# Side-chain swaps in a minibinder against a tetratricopeptide repeat protein

The target is a tetratricopeptide repeat protein from Bacillota.

Target sequence: PLAECQVGFFYHEGLGVEKNDERAFYWTERAAEHGDRDGQCNLAWFYEEGIGTAVDLEQAKKWYLCAAKQDHDLAISKCREWNMECTETE

Starting minibinder: SSKIAEELAEEAIKILEEYDLSPDDMANIIAELELKLEKLGISEEIIDASIRYVYSRLSEKLPMPIMSEIVKKVREKLKKARQ

The two are predicted to dock like this:
Amino acid sequence: PLAECQVGFFYHEGLGVEKNDERAFYWTERAAEHGDRDGQCNLAWFYEEGIGTAVDLEQAKKWYLCAAKQDHDLAISKCREWNMECTETE
Amino acid sequence: SSKIAEELAEEAIKILEEYDLSPDDMANIIAELELKLEKLGISEEIIDASIRYVYSRLSEKLPMPIMSEIVKKVREKLKKARQ
């Protein structure tokens, strides 16, 4: 059985299904809203790149921060790259 | 057969999960797996399922930006190999 964010990946890449970025976004958004840190990082990337949605860097920042708060390594790196605070504690 | 494809996919997964590999190195391993399965006469259906299984296992640990890069590189390497 596949996690919601893995379903998003398969739709984005057309793996075993017809490529469909709108469906990829839908499943990735579901994963992110359910608190899945991988889904949150992937959703941020979707907004950053305009995958299944219009490019929206403010949403990308928001979701990268959410994933970084859950210790997602790539999201922490993105926050550092964009000069954002990745944790709530200083 | 299906058993051989499963064994080769698991061998590839072991390497992909145990070492700190670049996306290009991972793509080489995955492309080589697909080409080896083709050379052994494994059906396209079983090959596709085996490769999806490898991607599924990698996606448990790697975020989509990195997975997307790997998939793209695999497709490029296979295209070159088949020219």
């Amino acid at each position: 059985p596949l996690a919601e964010c893995q379903v998003g990946f398969f739709y984005h890449e057309g793996l075993g299904v017809e490529k469909n970025d709108e469906r990829a976004f839908y499943w990735t958004e579901r994963a992110a809203e359910h608190g899945d840190r991988d889904g949150q990082c992937n959703l941020a990337w979707f907004y950053e790149e305009g995958i299944g949605t219009a490019v929206d860097l403010e949403q990308a920042k928001k979701w990268y921060l959410c994933a970084a708060k859950q210790d997602h390594d790539l999201a922490i790196s993105k926050c550092r790259e964009w000069n954002m605070e990745c944790t709530e504690t200083e | 057969s299906s058993k051989i494809a499963e064994e080769l996919a698991e061998e590839a997964i072991k390497i992909l999960e145990e070492y700190d590999l670049s996306p290009d190195d991972m793509a080489n391993i995955i492309a080589e797996l697909e080409l080896k399965l083709e050379k052994l006469g494994i059906s396209e259906e079983i090959i596709d399922a085996s490769i999806r299984y490898v991607y599924s296992r990698l996606s448990e640990k790697l975020p989509m930006p990195i997975m997307s890069e790997i998939v793209k590189k695999v497709r490029e390497k296979l295209k070159k190999a088949r020219q």

All structures and binding outcomes described here are computed predictions, not experimental measurements.

## P65->W/R75->L

With P65->W/R75->L, predicted binding was sharply reduced. Both positions lie in the binder's fourth helix. P65 had rested against target W45 and L74, while R75 gripped target E13 through a salt bridge and a hydrogen bond to its backbone. Leucine can make neither bond, and tryptophan adds considerable bulk, but the mutant had no reliable placement to show which mattered more.

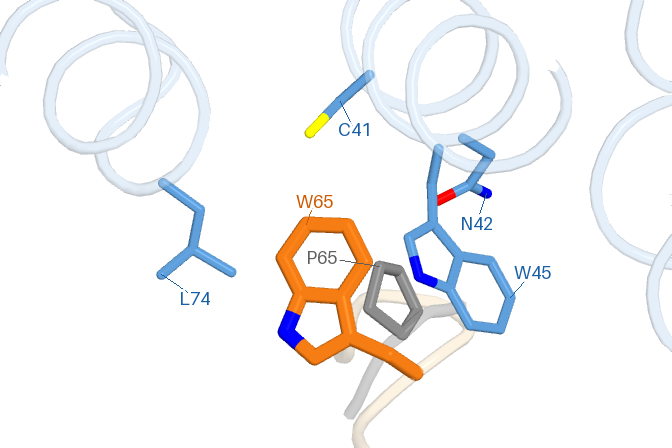
P65->W near target N42, W45 and L74, with the old side chain gray, the new one orange and target residues blue. In every panel, a dashed line is a polar contact in that particular model; a bond that most other predictions lack is treated as absent in the text.

## M67->I/V71->I

The M67->I/V71->I mutant was expected to be a much weaker binder than the starting design. In helix 4, M67 and V71 had both leaned on target F9, with V71 also touching E13. Isoleucine keeps their hydrophobic character, so the trouble may have been shape, though no trustworthy complex emerged to confirm it.

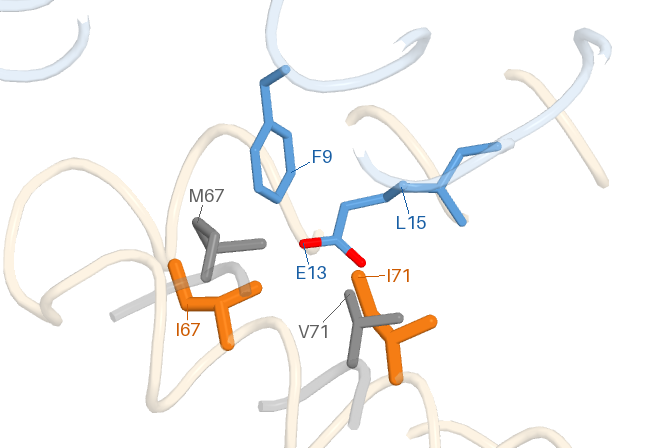
M67->I and V71->I beside target F9, E13 and L15.

## M67->V/R75->K

Predicted binding fell steeply with M67->V/R75->K, and the mutant's placement was uncertain. Valine might not reach target F9 as methionine had. Lysine preserves the positive charge facing target E13 but lacks arginine's broad hydrogen-bonding group. Either swap could have been responsible.

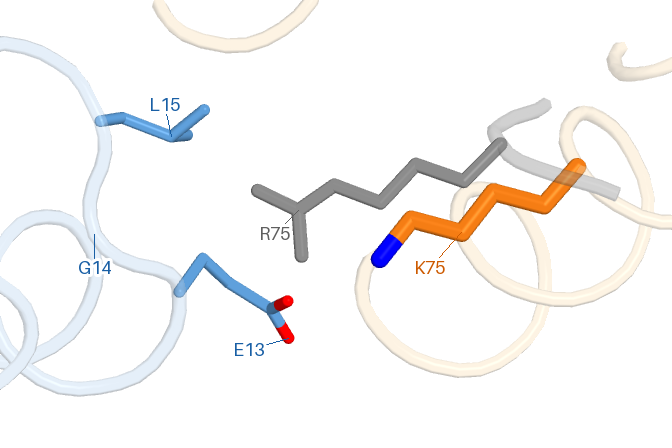
R75->K next to target E13, G14 and L15.

## E60->Y

E60->Y left predicted binding essentially unchanged. E60, in the binder's third helix, had only grazed target Q6 and D38. Tyrosine lay against Q6 and hydrogen-bonded to it, a reminder that added contacts need not bring a gain. The swap was not kept.

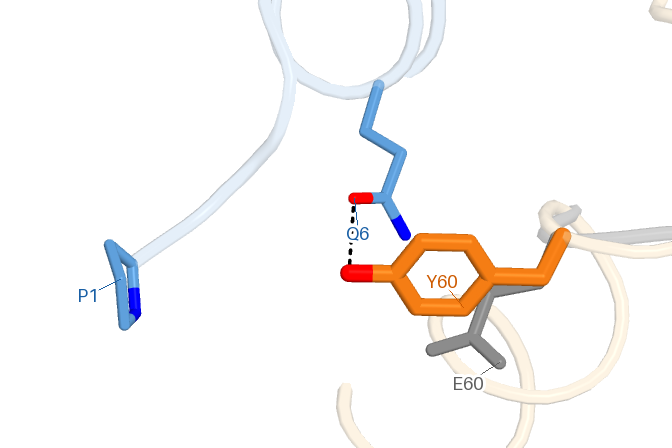
E60->Y with target P1 and Q6.

## S68->F

S68->F alone was expected to give a far weaker binder. The small serine in helix 4 had hydrogen-bonded to target E13 while sitting against W45. Phenylalanine removes the hydroxyl and probably crowds this spot, which could explain why no dependable binding arrangement was found.

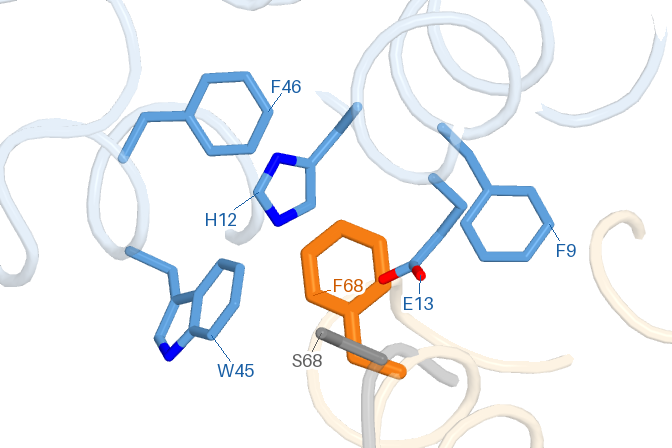
S68->F among target F9, H12, E13, W45 and F46.

## P63->E/M64->I

Predicted binding was greatly reduced by P63->E/M64->I. P63, in the loop before helix 4, had touched target H72 and L74. M64 had nestled among target G8, F9, H12, N42, W45 and F46, its backbone hydrogen-bonded to N42. A more flexible loop or a branched side chain in that pocket could each be costly, and the model settled on no convincing complex.

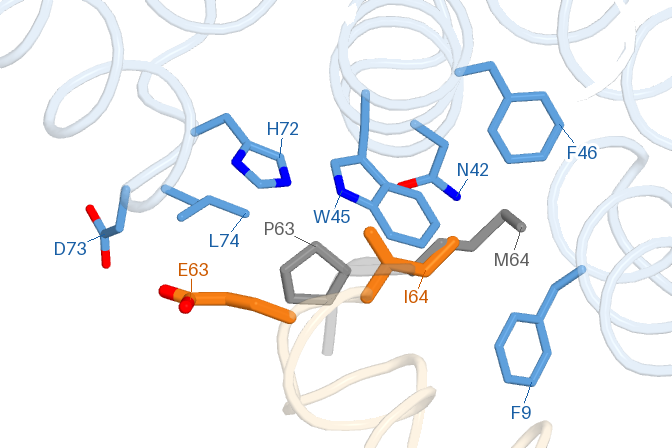
P63->E and M64->I near target F9, W45, F46, H72 and L74.

## M64->F/V71->I

The M64->F/V71->I mutant was also expected to bind much more weakly, and it could not be positioned reliably. A rigid ring may fit poorly where methionine had bent between the target's aromatic residues. However, the extra bulk at binder position 71, beside target F9 and E13, could also have been the cause.

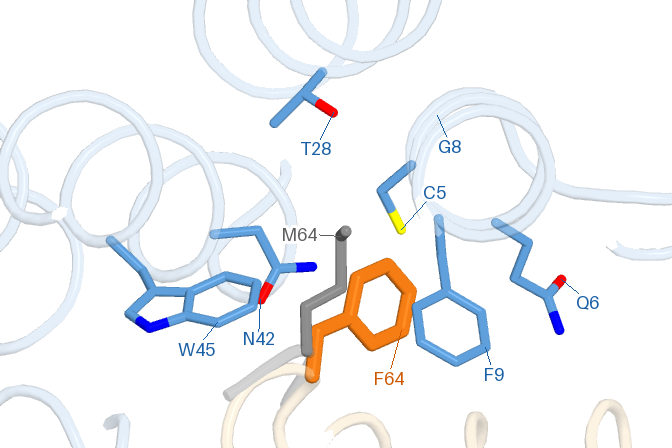
M64->F surrounded by target G8, F9, N42 and W45.

## M64->A/R75->A

With M64->A/R75->A, predicted binding was reduced. A64 kept the backbone hydrogen bond to target N42 and still touched N42 and W45, but no longer reached G8, F9, H12 or F46. A75 lost hold of target E13. Elsewhere, binder S56 gained contact with target F10, while binder Y55, S59 and V71 all came away from F9. Trimming these long side chains apparently loosened the packing beyond their own positions.

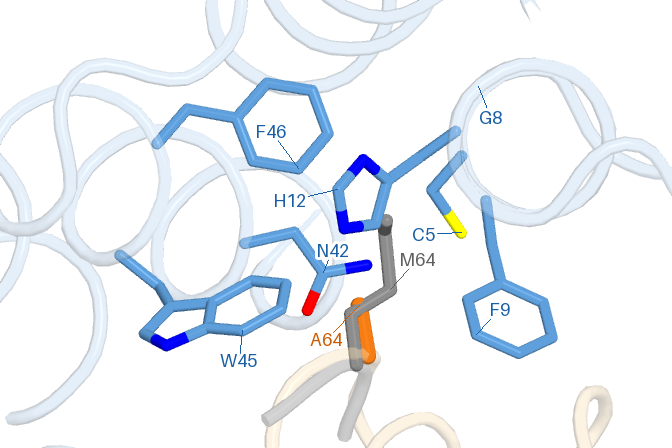
M64->A in the space bordered by target F9, H12, N42, W45 and F46.

## R52->Y/Y55->G

R52->Y/Y55->G caused a large drop in predicted binding and left no credible complex. In helix 3, R52 had lain along the target's loop residues L15 and G16, and Y55 against F9 and L15. Glycine removes that ring and tends to destabilize helices, a plausible cause that could not be separated from the swap at 52.

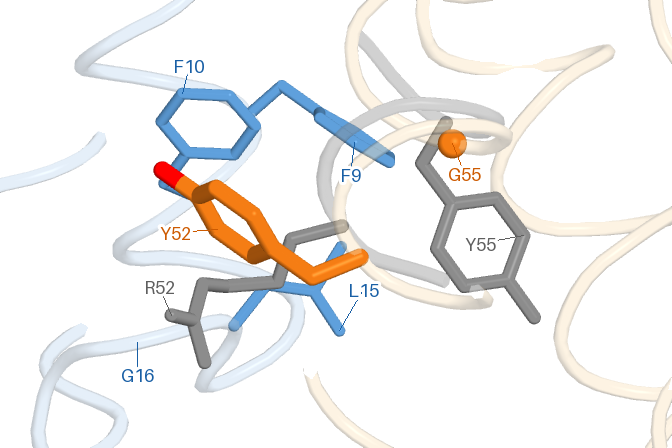
R52->Y and Y55->G facing target F9, F10, L15 and G16.

## S56->F/P65->E

The S56->F/P65->E mutant was expected to be a stronger binder. In helix 3, F56 gave up serine's side-chain hydrogen bond to target Q6, kept the backbone one, and packed against L2 and Q6. E65 left target L74 but stayed on W45 and formed a salt bridge with K78. Either the added hydrophobic surface or the charge pairing could have helped. Both swaps were carried forward in the best design so far.

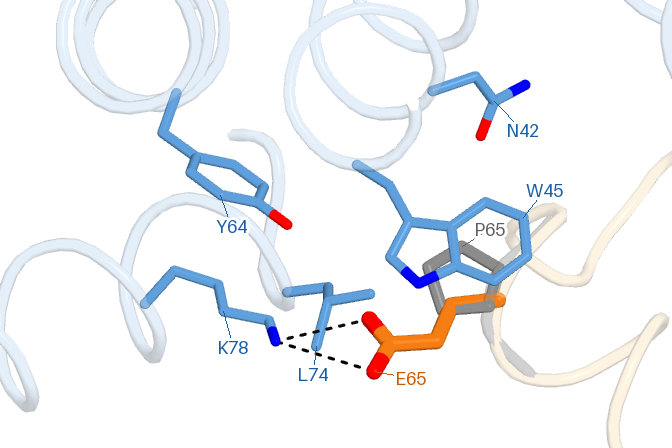
P65->E near target W45, Y64, L74 and K78.

## I4->V/F56->L

I4->V/F56->L improved predicted binding further, and this mutant became the best design so far. Position 4, in the binder's first helix, made no lasting contact with the target as either residue. L56 still touched target L2 and Q6, though the backbone hydrogen bond disappeared. Leucine may fit more comfortably than the ring, but the contacts did not explain the gain, and I4->V could have contributed.

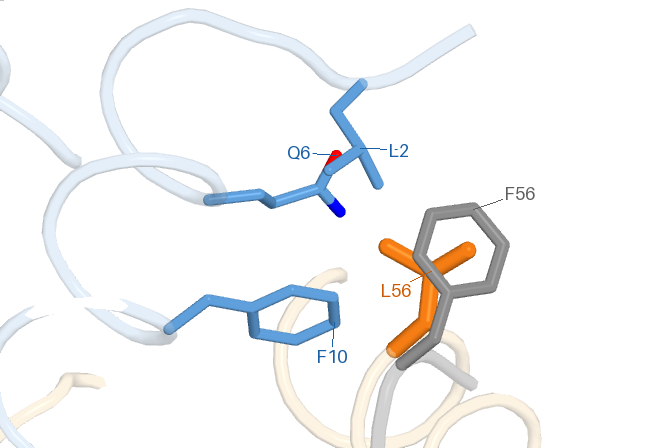
F56->L beside target L2, Q6 and F10.

## E60->A/E65->Q

Predicted binding was about the same after E60->A/E65->Q, so neither swap was retained. A60 only brushed target Q6. Q65 stayed on target W45 and picked up L74, losing the salt bridge to K78 but also an unfavorable approach to the negatively charged E48. These effects may have cancelled, and the salt bridge appeared dispensable.

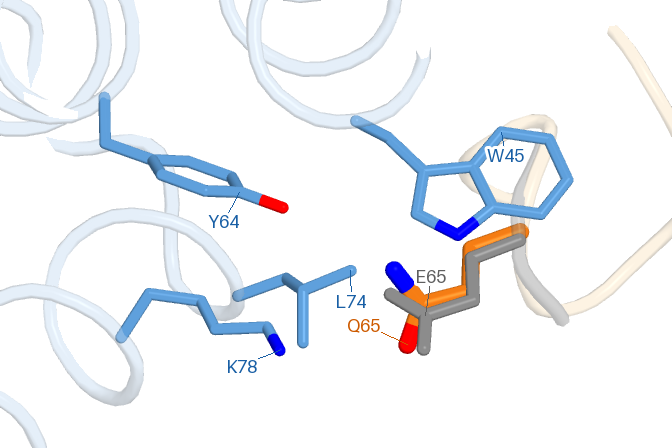
E65->Q with target W45, Y64, L74 and K78.

## R52->F/S68->M

R52->F/S68->M was expected to make a much weaker binder than the best design so far, and its placement was unreliable. Phenylalanine replaced the arginine lying on target L15 and G16, while methionine removed the hydroxyl bonded to target E13. The result echoed S68->F in suggesting that position 68 needs something small and polar, although R52->F may have shared the blame.

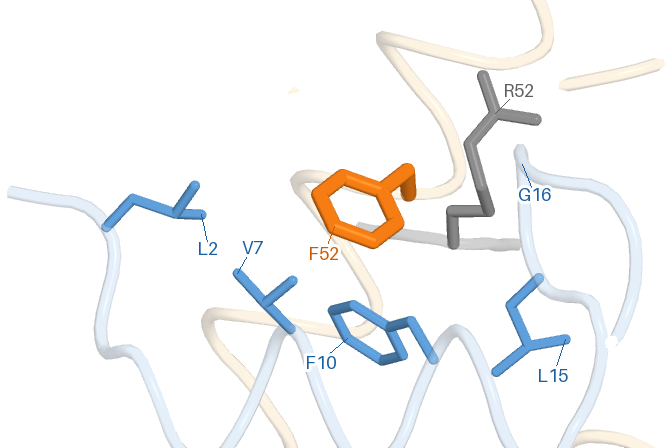
R52->F near target F10, L15 and G16.

## E65->D/R75->L

For E65->D/R75->L, predicted binding was severely reduced, with no well-defined complex. Aspartate keeps the negative charge but has less reach across target W45 toward K78, and it suits helices less well. Leucine again removed the bonds to target E13, so neither swap could be singled out.

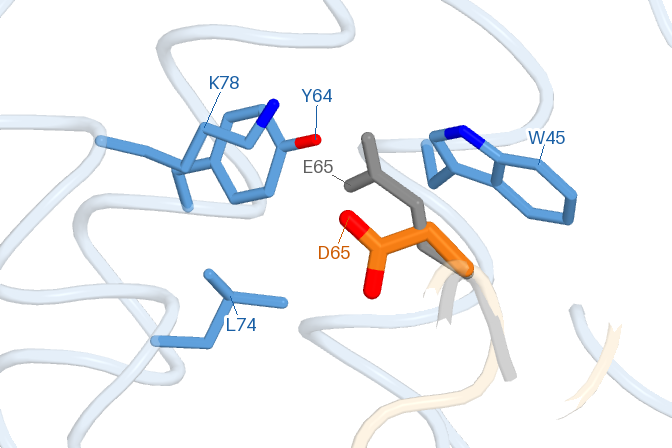
E65->D, with the mutant overlaid on the earlier design's pose, near target W45, L74 and K78.

## Y55->P/E65->Y

The Y55->P/E65->Y mutant was expected to be a far weaker binder. Proline removed the ring that had covered target F9 and L15, and it could kink helix 3. Tyrosine put an uncharged, bulky group where glutamate had met target W45 and K78. Without a dependable structure, both explanations remained tentative.

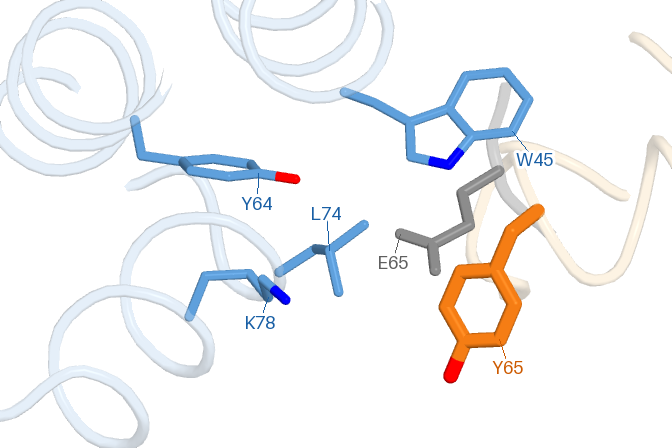
E65->Y beside target W45, Y64, L74 and K78.

## R75->N

On its own, R75->N reduced predicted binding. The salt bridge and the hydrogen bond to the backbone of target E13 both vanished, and N75 found no stable partner. Polarity was apparently not enough without arginine's length and charge.

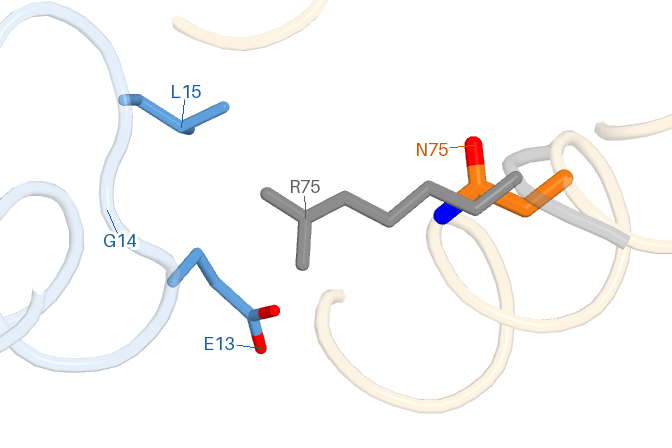
R75->N opposite target E13, G14 and L15.

## E60->Y in the V4/L56/E65 background

When E60->Y was made in the best design so far, predicted binding was improved, and the swap was kept. Y60 packed against target Q6, which glutamate had only skimmed, this time without a hydrogen bond. Binder L56 lost contact with target L2. The same swap had been neutral in the starting design, so its value may depend on neighbors such as L56, one helical turn away, though the contacts did not settle this.

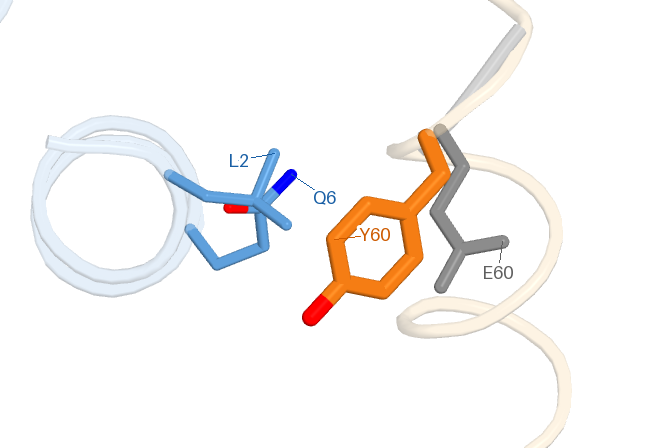
E60->Y near target L2 and Q6.

## R75->L

R75->L by itself was expected to yield a weaker binder. L75 did not hold on to target E13, and binder V71 slipped off target F9, suggesting that arginine also steadied nearby packing. The loss was smaller than for the earlier pairs containing R75->L, hinting that the swaps at 65 had added to the damage, although the backgrounds differed.

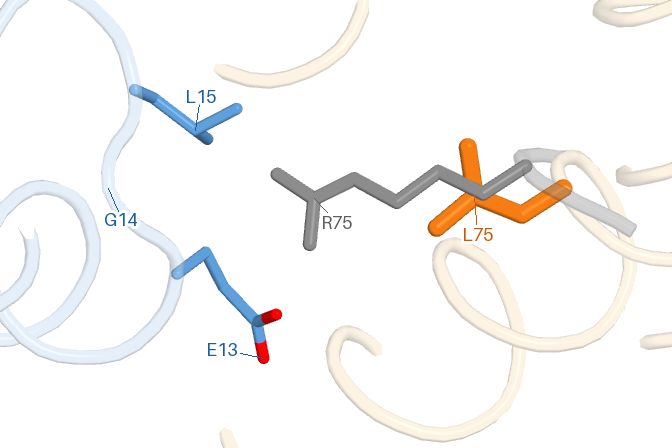
R75->L alongside target E13, G14 and L15.

## What this target wants from a binder

The best design overall carried I4->V/S56->L/E60->Y/P65->E. It had a confidently modelled interface and was expected to be a much stronger binder than the starting design.

Final sequence: SSKVAEELAEEAIKILEEYDLSPDDMANIIAELELKLEKLGISEEIIDASIRYVYLRLSYKLPMEIMSEIVKKVREKLKKARQ

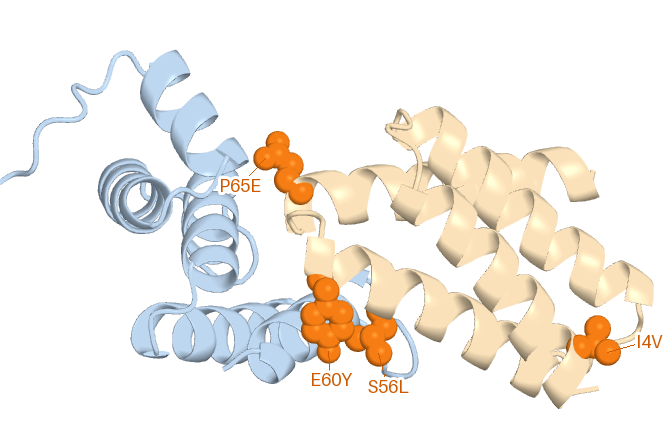
The whole final complex, with the target pale blue, the binder pale orange and side chains that differ from the start as orange spheres.

The predictions favored a hydrophobic core around target F9 and W45. Binder M64 filled the pocket there, while Y55, M67 and V71 covered F9, with R52 on the target's L15 loop and P63 on L74. These binder residues were only swapped in pairs, so their individual importance remained uncertain, but no such pair helped.

The clearest preferences lay opposite target E13: a long, positive arginine at binder position 75 and a small, hydrogen-bonding serine at 68. The gains came with changes at the edges. Leucine at 56 and tyrosine at 60 packed around target Q6, beside the hydrogen bond from binder S59. At 65, glutamate or glutamine suited the surface of target W45.

The predictions argued against bulk at 68 and short or uncharged residues at 75. More tentatively, they disfavored reshaping the core side chains, placing glycine or proline at 55, and putting aromatic rings at 52 or 65.